Researcher: The surface this nanobody covers on CopZ, a copper chaperone from Bacteroidota, consists of several strands, an acidic loop and the end of the chain.

The target sequence is: MTTVEIFKTNVCEPRTGQRLIKKLLRHYPEARINFDLEDCDRVLRVEGRLLSSEQIAATLQNEGFECEVLN

The starting nanobody is: QVQLVESGGGSVQAGGSLRLSCAASGKTYSLYMMGWFRQAPGKEREGVAALRVYGGVTYYADSVKGRFTVSLDNAKNTVYLQMNSLKPEDTALYYCAARDPPGSGRLNPGNYDYWGQGTQVTVSA

Backbone model:
Amino acid sequence: MTTVEIFKTNVCEPRTGQRLIKKLLRHYPEARINFDLEDCDRVLRVEGRLLSSEQIAATLQNEGFECEVLN
Amino acid sequence: QVQLVESGGGSVQAGGSLRLSCAASGKTYSLYMMGWFRQAPGKEREGVAALRVYGGVTYYADSVKGRFTVSLDNAKNTVYLQMNSLKPEDTALYYCAARDPPGSGRLNPGNYDYWGQGTQVTVSA
């Protein structure tokens, strides 16, 4: 089942976003992953199968960024 | 993939109110932004209001701020446009639009992927 997970982040740089997308794609190679860095919450959007919000958040947090589920 | 159907258009005198509805069906779980656009005869389509589906962040054209309100009913997959204090210059064909990837240009019609057929709003003096 395909789902969408939305996160608030503090990622500011497009190149940082691209690097984080590559790391996330190693866990979820078929996912569609996008940042909206001009958004007030600097949104990360992940669309894919068998997503874990905890794993996604941890991936960014391990790189020194904030990441929390946005409802 | 996503179908949008507008309703609620009609004729009203200046100073009146109308509420437009846009029902979304299909692959709606993927939608990130929904918006309202309008086109008057002889003019280009312009953005009116938009809403980020998650968290309810809203955007408005300057010409409608304080008069129009966009809102979302997630249970019905329906976006509303409450139009108050209507003016003759608000007369237009109003379109609902949606997009699934995030991005800038929230009131730019060129950045939206899915469109309804439109509902006419006519405001008489």

Modeller: All structures and outcomes here come from computation, with nothing measured experimentally. Numbering runs sequentially along each chain, not by an antibody scheme. Each round alters the incumbent, the best design so far.

Researcher: Does Y32G sacrifice predicted binding strength?

Modeller: Yes, predicted strength falls sharply. In the binder's CDR1, Tyr32 hydrogen-bonds to target Asp36 and rests against both it and Val43. With glycine, no reliable binding arrangement emerges, probably because the ring and its hydroxyl are both gone.

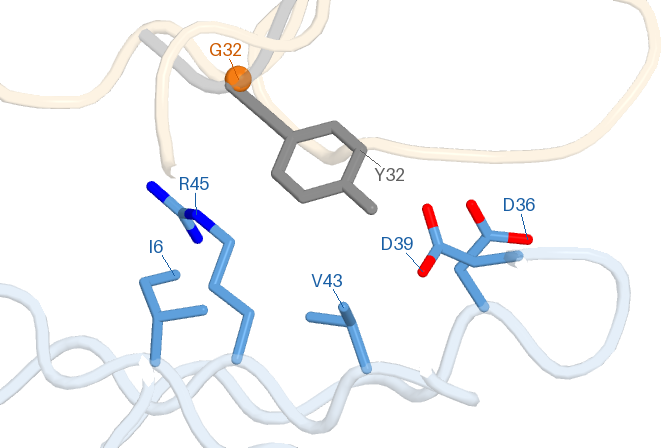
Y32G, with the old side chain gray, the new residue orange and target residues, including Asp36 and Val43, blue. Dashes in these pictures mark polar contacts in a single prediction; a bond that most other predictions lack is treated as absent in the text.

Researcher: Imagine the incumbent with only Y32S and G55L changed. How would modelled affinity compare?

Modeller: It is predicted to be far lower, with no dependable placement. Serine lacks binder Tyr32's ring, while leucine adds bulk where CDR2's Gly55 makes a backbone-to-backbone hydrogen bond with target Asn71. Either substitution could be responsible.

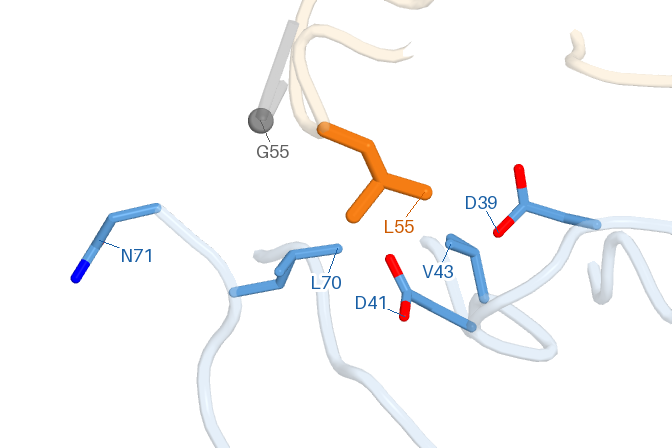
G55L, overlaid on the earlier design's pose, near target Asp41, Leu70 and Asn71.

Researcher: Does combining S30P, M33R and R99V lose or gain predicted affinity?

Modeller: It gains predicted affinity and becomes the incumbent. Binder Arg33 forms a salt bridge with target Asp36, where methionine had no lasting contact. Pro30 gives up serine's backbone hydrogen bond to target Arg45, and position 99 has no stable contact before or after. Binder Tyr29 also engages target Glu47, while Asp100 and Arg106 lose bridges to target Arg32 and Asp36, respectively. The new charge pair plausibly helps, but the three substitutions are not separated.

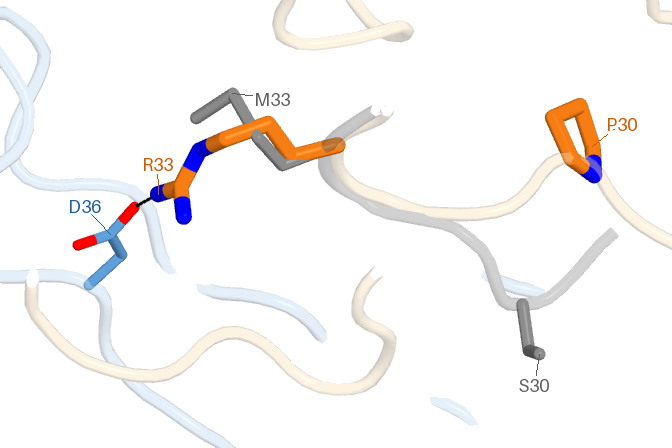
S30P and M33R with target Asp36, the old binder overlaid on the new pose.

Researcher: Would dropping P101Y mean missing a better predicted binder?

Modeller: No, predicted binding declines. CDR3's Pro101 lies against target Asn34 and Arg45, whereas tyrosine keeps only Arg45. Binder Tyr29 also loses target Glu47, suggesting that the larger ring shifts the fit beyond its own site.

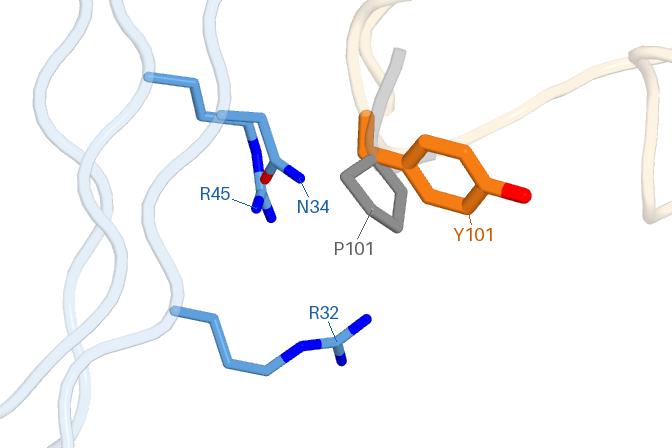
P101Y beside target Arg32, Asn34 and Arg45.

Researcher: Is R33I neutral for modelled binding?

Modeller: No, it is predicted to be detrimental. Isoleucine cannot replace binder Arg33's salt bridge to target Asp36. Binder Arg106 picks up that acid, but it and Gly105 lose their hydrogen bonds to target Glu38. Arg33 may therefore both pair with Asp36 and leave CDR3 free to reach the acidic loop.

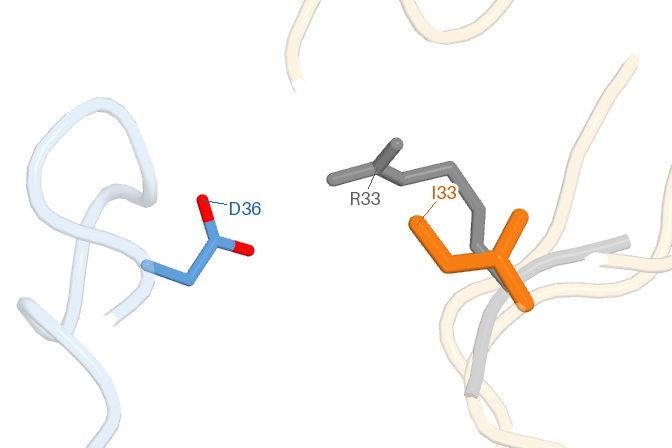
R33I beside target Asp36.

Researcher: Do Y59P and P101S undermine what the incumbent is predicted to do well?

Modeller: Yes, severely, and no convincing complex is predicted. Binder Tyr59 hydrogen-bonds to target Asp39, which proline's side chain cannot do. Serine at 101 removes a rigid ring lying against target Asn34 and Arg45. The damage cannot be assigned to either alone.

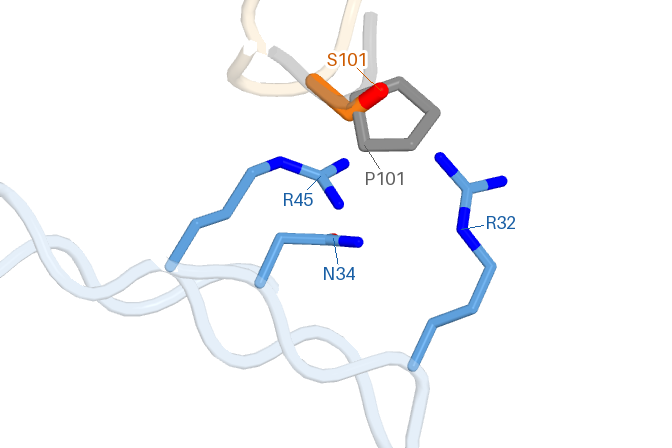
P101S near target Arg32, Asn34 and Arg45.

Researcher: Does P102L cost predicted binding strength?

Modeller: Yes, the computed cost is large. Binder Pro102 sits against target Asn34 and Asp36. Leucine keeps those neighbours and adds target Phe35 and Arg45, yet binder Arg33 loses its bridge to Asp36. Touching more surface apparently does not compensate for disturbing that pairing.

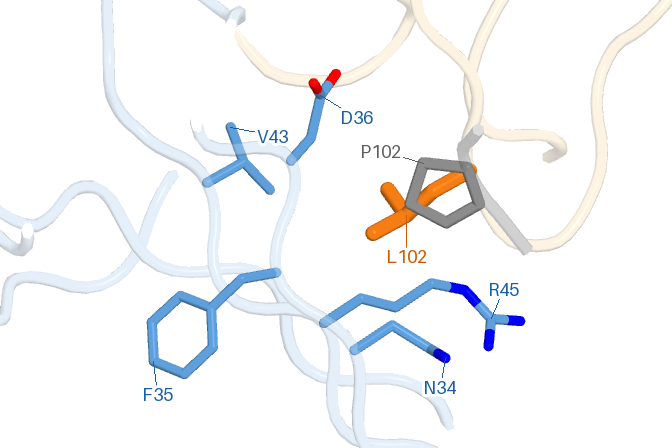
P102L among target Asn34, Phe35, Asp36 and Arg45.

Researcher: Suppose only Y32M differs from the incumbent. How does predicted affinity compare?

Modeller: It is expected to be much lower. Methionine preserves binder Tyr32's nonpolar contacts with target Ile6 and Val43, but neither touches nor hydrogen-bonds to Asp36. A hydrophobic side chain alone seems insufficient where a nonpolar patch meets an acid.

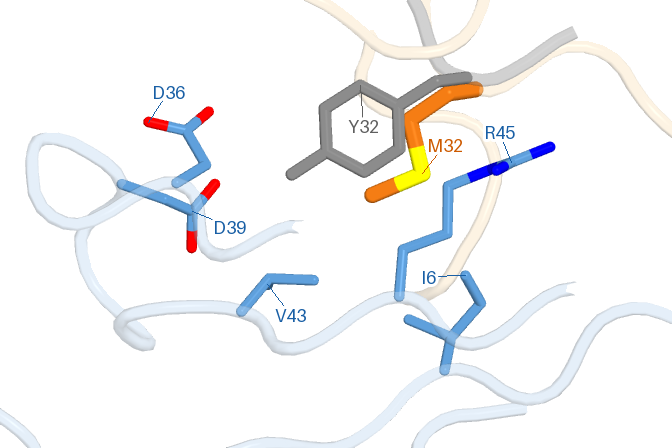
Y32M near target Ile6, Asp36 and Val43.

Researcher: Does G55E gain or lose modelled affinity?

Modeller: It loses a great deal of modelled affinity, and its placement becomes uncertain. Binder Gly55 meets the backbone of target Asn71. A side chain may crowd that approach or strain the loop, and glutamate could also repel nearby target Asp41.

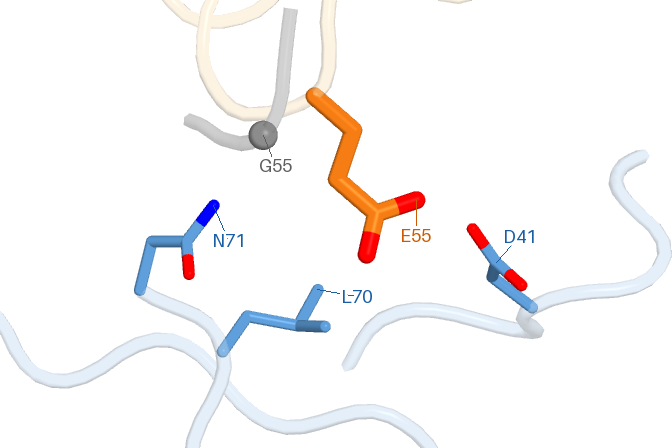
G55E near target Asp41, Leu70 and Asn71.

Researcher: If I set aside Y32F with G55S, do I miss a predicted improvement?

Modeller: No, expected binding drops steeply, with no trustworthy pose. Phenylalanine lacks the hydroxyl that binder Tyr32 offers target Asp36, and serine adds a side chain where Gly55 meets target Asn71. Both echo earlier losses, though their shares are unknown.

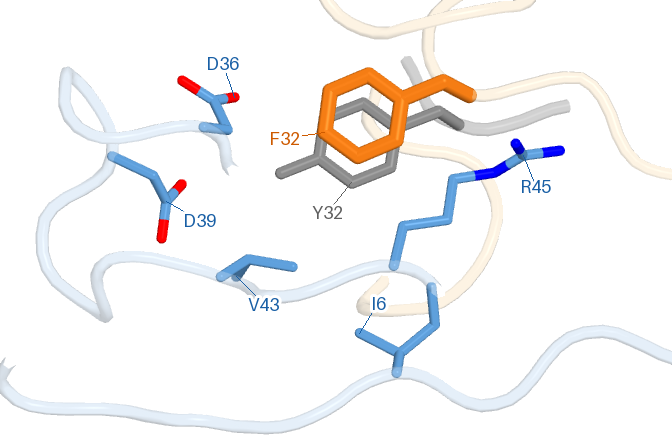
Y32F beside target Ile6, Asp36, Val43 and Arg45.

Researcher: Is V99I with P101A a neutral change in the predictions?

Modeller: No, it is predicted to be beneficial, and both enter the incumbent. Like valine, binder Ile99 has no persistent target contact. Ala101 keeps proline's contact with target Arg45 but loses Asn34. Binder Asp100 trades its salt bridge with target Arg45 for one with Arg32 and gains a backbone hydrogen bond to Arg45, while Pro102 reaches target Phe35. Together the substitutions may let CDR3 settle more comfortably.

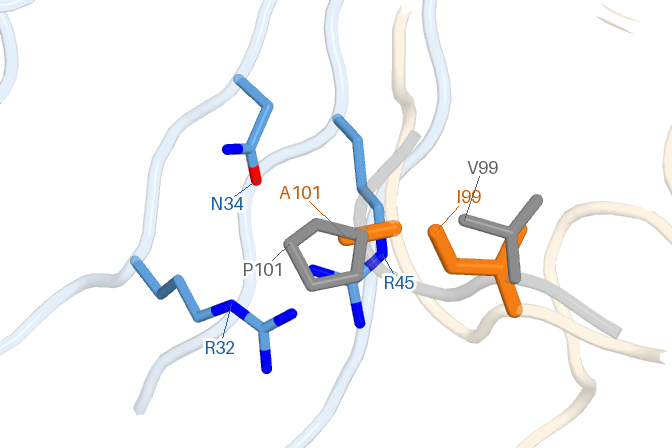
P101A and V99I with target Arg32, Asn34 and Arg45.

Researcher: Do Y32F and G55S undermine this new incumbent's predicted binding?

Modeller: Yes, greatly, and the predicted placement is again unreliable. Binder Gly55 now only grazes target Asn71, while Tyr32 still hydrogen-bonds to target Asp36. The missing hydroxyl is a likely liability, but glycine could matter for loop shape even without close contact.

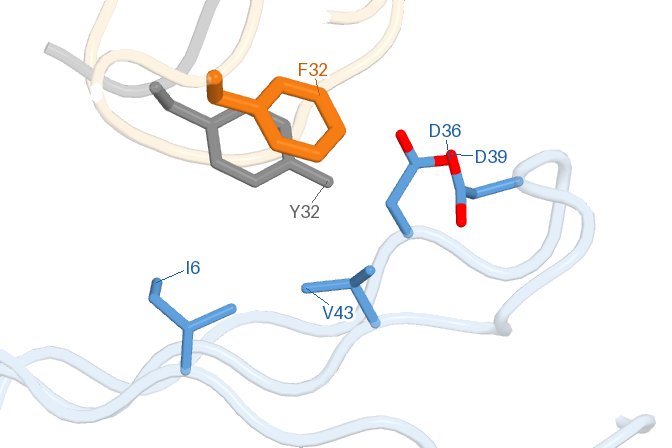
Y32F near target Ile6, Asp36, Asp39 and Val43.

Researcher: Do Y29F and R33S sacrifice computed binding strength?

Modeller: Yes, computed strength is much reduced. Binder Phe29 touches target Val4 just as tyrosine does, but Ser33 loses the bridge to target Asp36. New bridges from binder Arg106 to target Asp36 and Asp39 do not rescue the pair. Given R33I, losing Arg33 is the likelier cause.

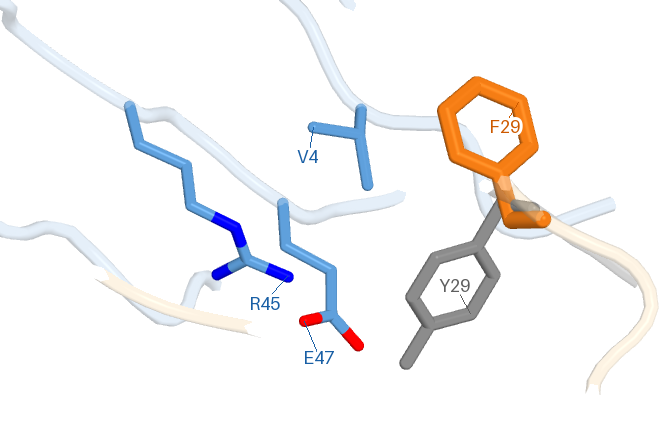
Y29F beside target Val4, Arg45 and Glu47.

Researcher: Picture the incumbent with R52Y and R106N. Where would its predicted affinity stand?

Modeller: Far lower in the prediction, without a credible complex. Binder Arg52 bridges target Asp39 and Asp41 and leans on Val43, while Arg106 hydrogen-bonds to the backbone of target Glu38. Two neutral replacements presumably leave this acidic loop poorly complemented.

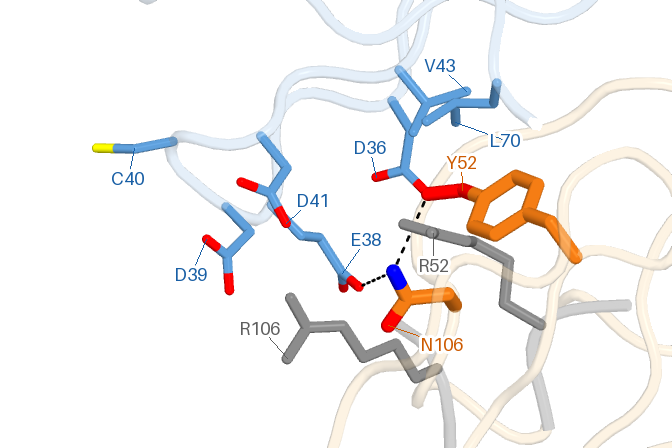
R52Y and R106N around target Glu38, Asp39, Asp41 and Val43.

Researcher: Does Y29K lose or gain predicted affinity?

Modeller: It gains predicted affinity and becomes the incumbent. Binder Tyr29 rests on target Val4; lysine instead forms a salt bridge with target Glu47, and binder Pro30 takes over the Val4 contact. Lys29 also approaches the positive target residues Arg32 and Arg45, but the gains appear to outweigh that repulsion.

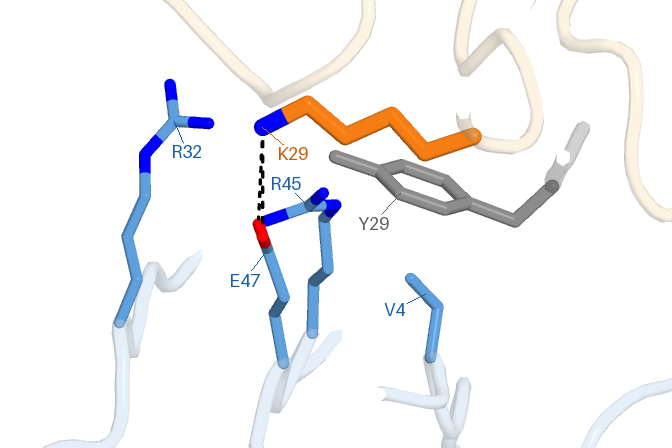
Y29K among target Val4, Arg32, Arg45 and Glu47.

Researcher: Would skipping A101Q with G105T overlook a better predicted binder?

Modeller: No, modelled binding is far weaker. Binder Gln101 keeps alanine's contact with target Arg45 and adds a hydrogen bond to Arg32. However, Thr105 only brushes target Glu38, losing glycine's backbone hydrogen bond, and binder Ser104 loses its bond to Glu38 too. Loosening that network may explain the result, though neither substitution is isolated.

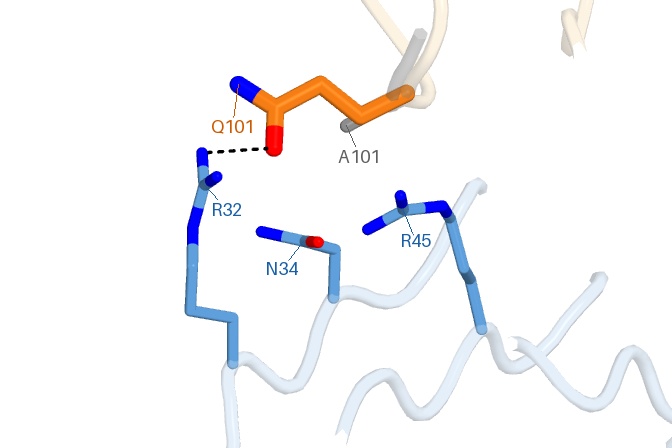
A101Q beside target Arg32, Asn34 and Arg45.

Researcher: Are R52K, D100E and P102Q together neutral for predicted binding?

Modeller: No, they are predicted to be very harmful, leaving no well-defined pose. In the incumbent, Arg52 bridges target Asp39 and Asp41, Asp100's backbone bonds to target Arg45, and Pro102 lies along target Asn34 to Asp36. Lysine and glutamate preserve charge but alter geometry, and glutamine removes proline's rigidity. Any of these could matter.

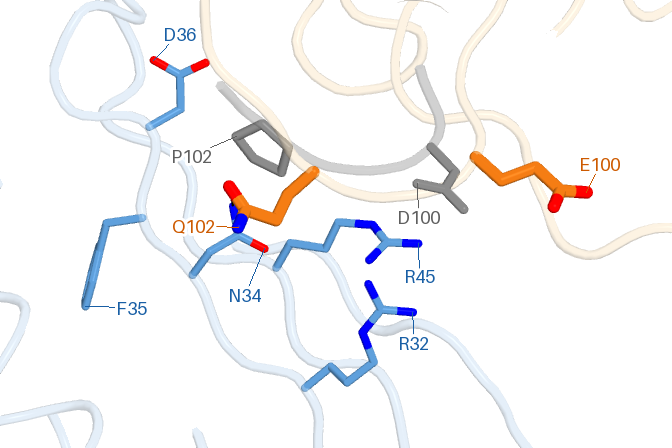
P102Q and D100E near target Arg32, Asn34, Asp36 and Arg45.

Researcher: Do P30S, Y54F and A101V undermine the incumbent's modelled binding?

Modeller: Yes, modelled binding suffers badly. Binder Ser30 exchanges proline's contact with target Val4 for a backbone hydrogen bond to Arg45. Phe54 retains target Ile6, and Val101 touches target Asn34 instead of Arg45. Binder Lys27 also replaces Lys29 as the partner of target Glu47. These exchanges do not clearly explain so large a loss.

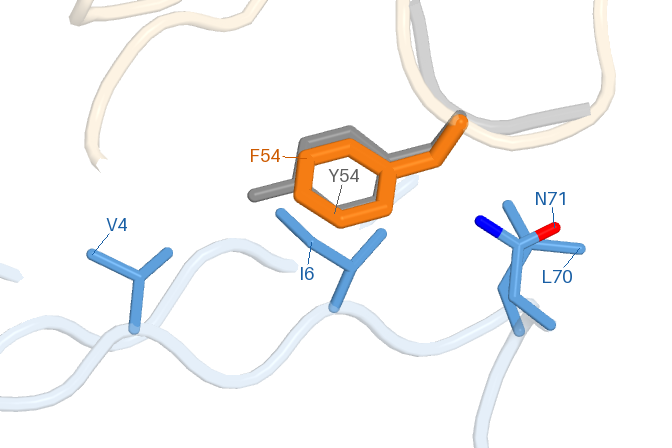
Y54F near target Val4, Ile6, Leu70 and Asn71.

Researcher: Which design comes out best overall?

Modeller: The one carrying Y29K, S30P, M33R, R99I and P101A. It is predicted to bind far better than the starting nanobody, with a confidently modelled interface.

Its sequence is: QVQLVESGGGSVQAGGSLRLSCAASGKTKPLYRMGWFRQAPGKEREGVAALRVYGGVTYYADSVKGRFTVSLDNAKNTVYLQMNSLKPEDTALYYCAAIDAPGSGRLNPGNYDYWGQGTQVTVSA

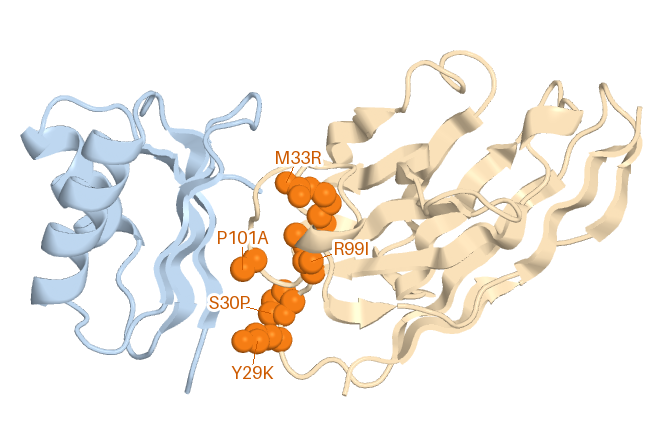
The final complex, with the target pale blue, the binder pale orange and side chains differing from the start as orange spheres.

Researcher: What does this target want from a binder?

Modeller: The predictions favor surrounding target Asp36 with binder Tyr32, Arg33 and Pro102: a hydroxyl-bearing ring that also covers target Ile6 and Val43, a positive partner, and a compact, rigid neighbour. They also favor lysine over tyrosine at binder position 29, facing target Glu47.

Along the acidic loop, they favor keeping binder Arg52 against target Asp39 and Asp41, Tyr59 against Asp39, and the hydrogen bonds from binder residues 104 to 106 to target Glu38, although that evidence comes from combined substitutions. Glycine appears to suit binder position 55, and alanine position 101, alongside Ile99.

The changes to avoid, on these predictions, are added bulk at binder positions 55, 101 and 102, replacement of Tyr32, and removal of the positive charges facing the target's acids.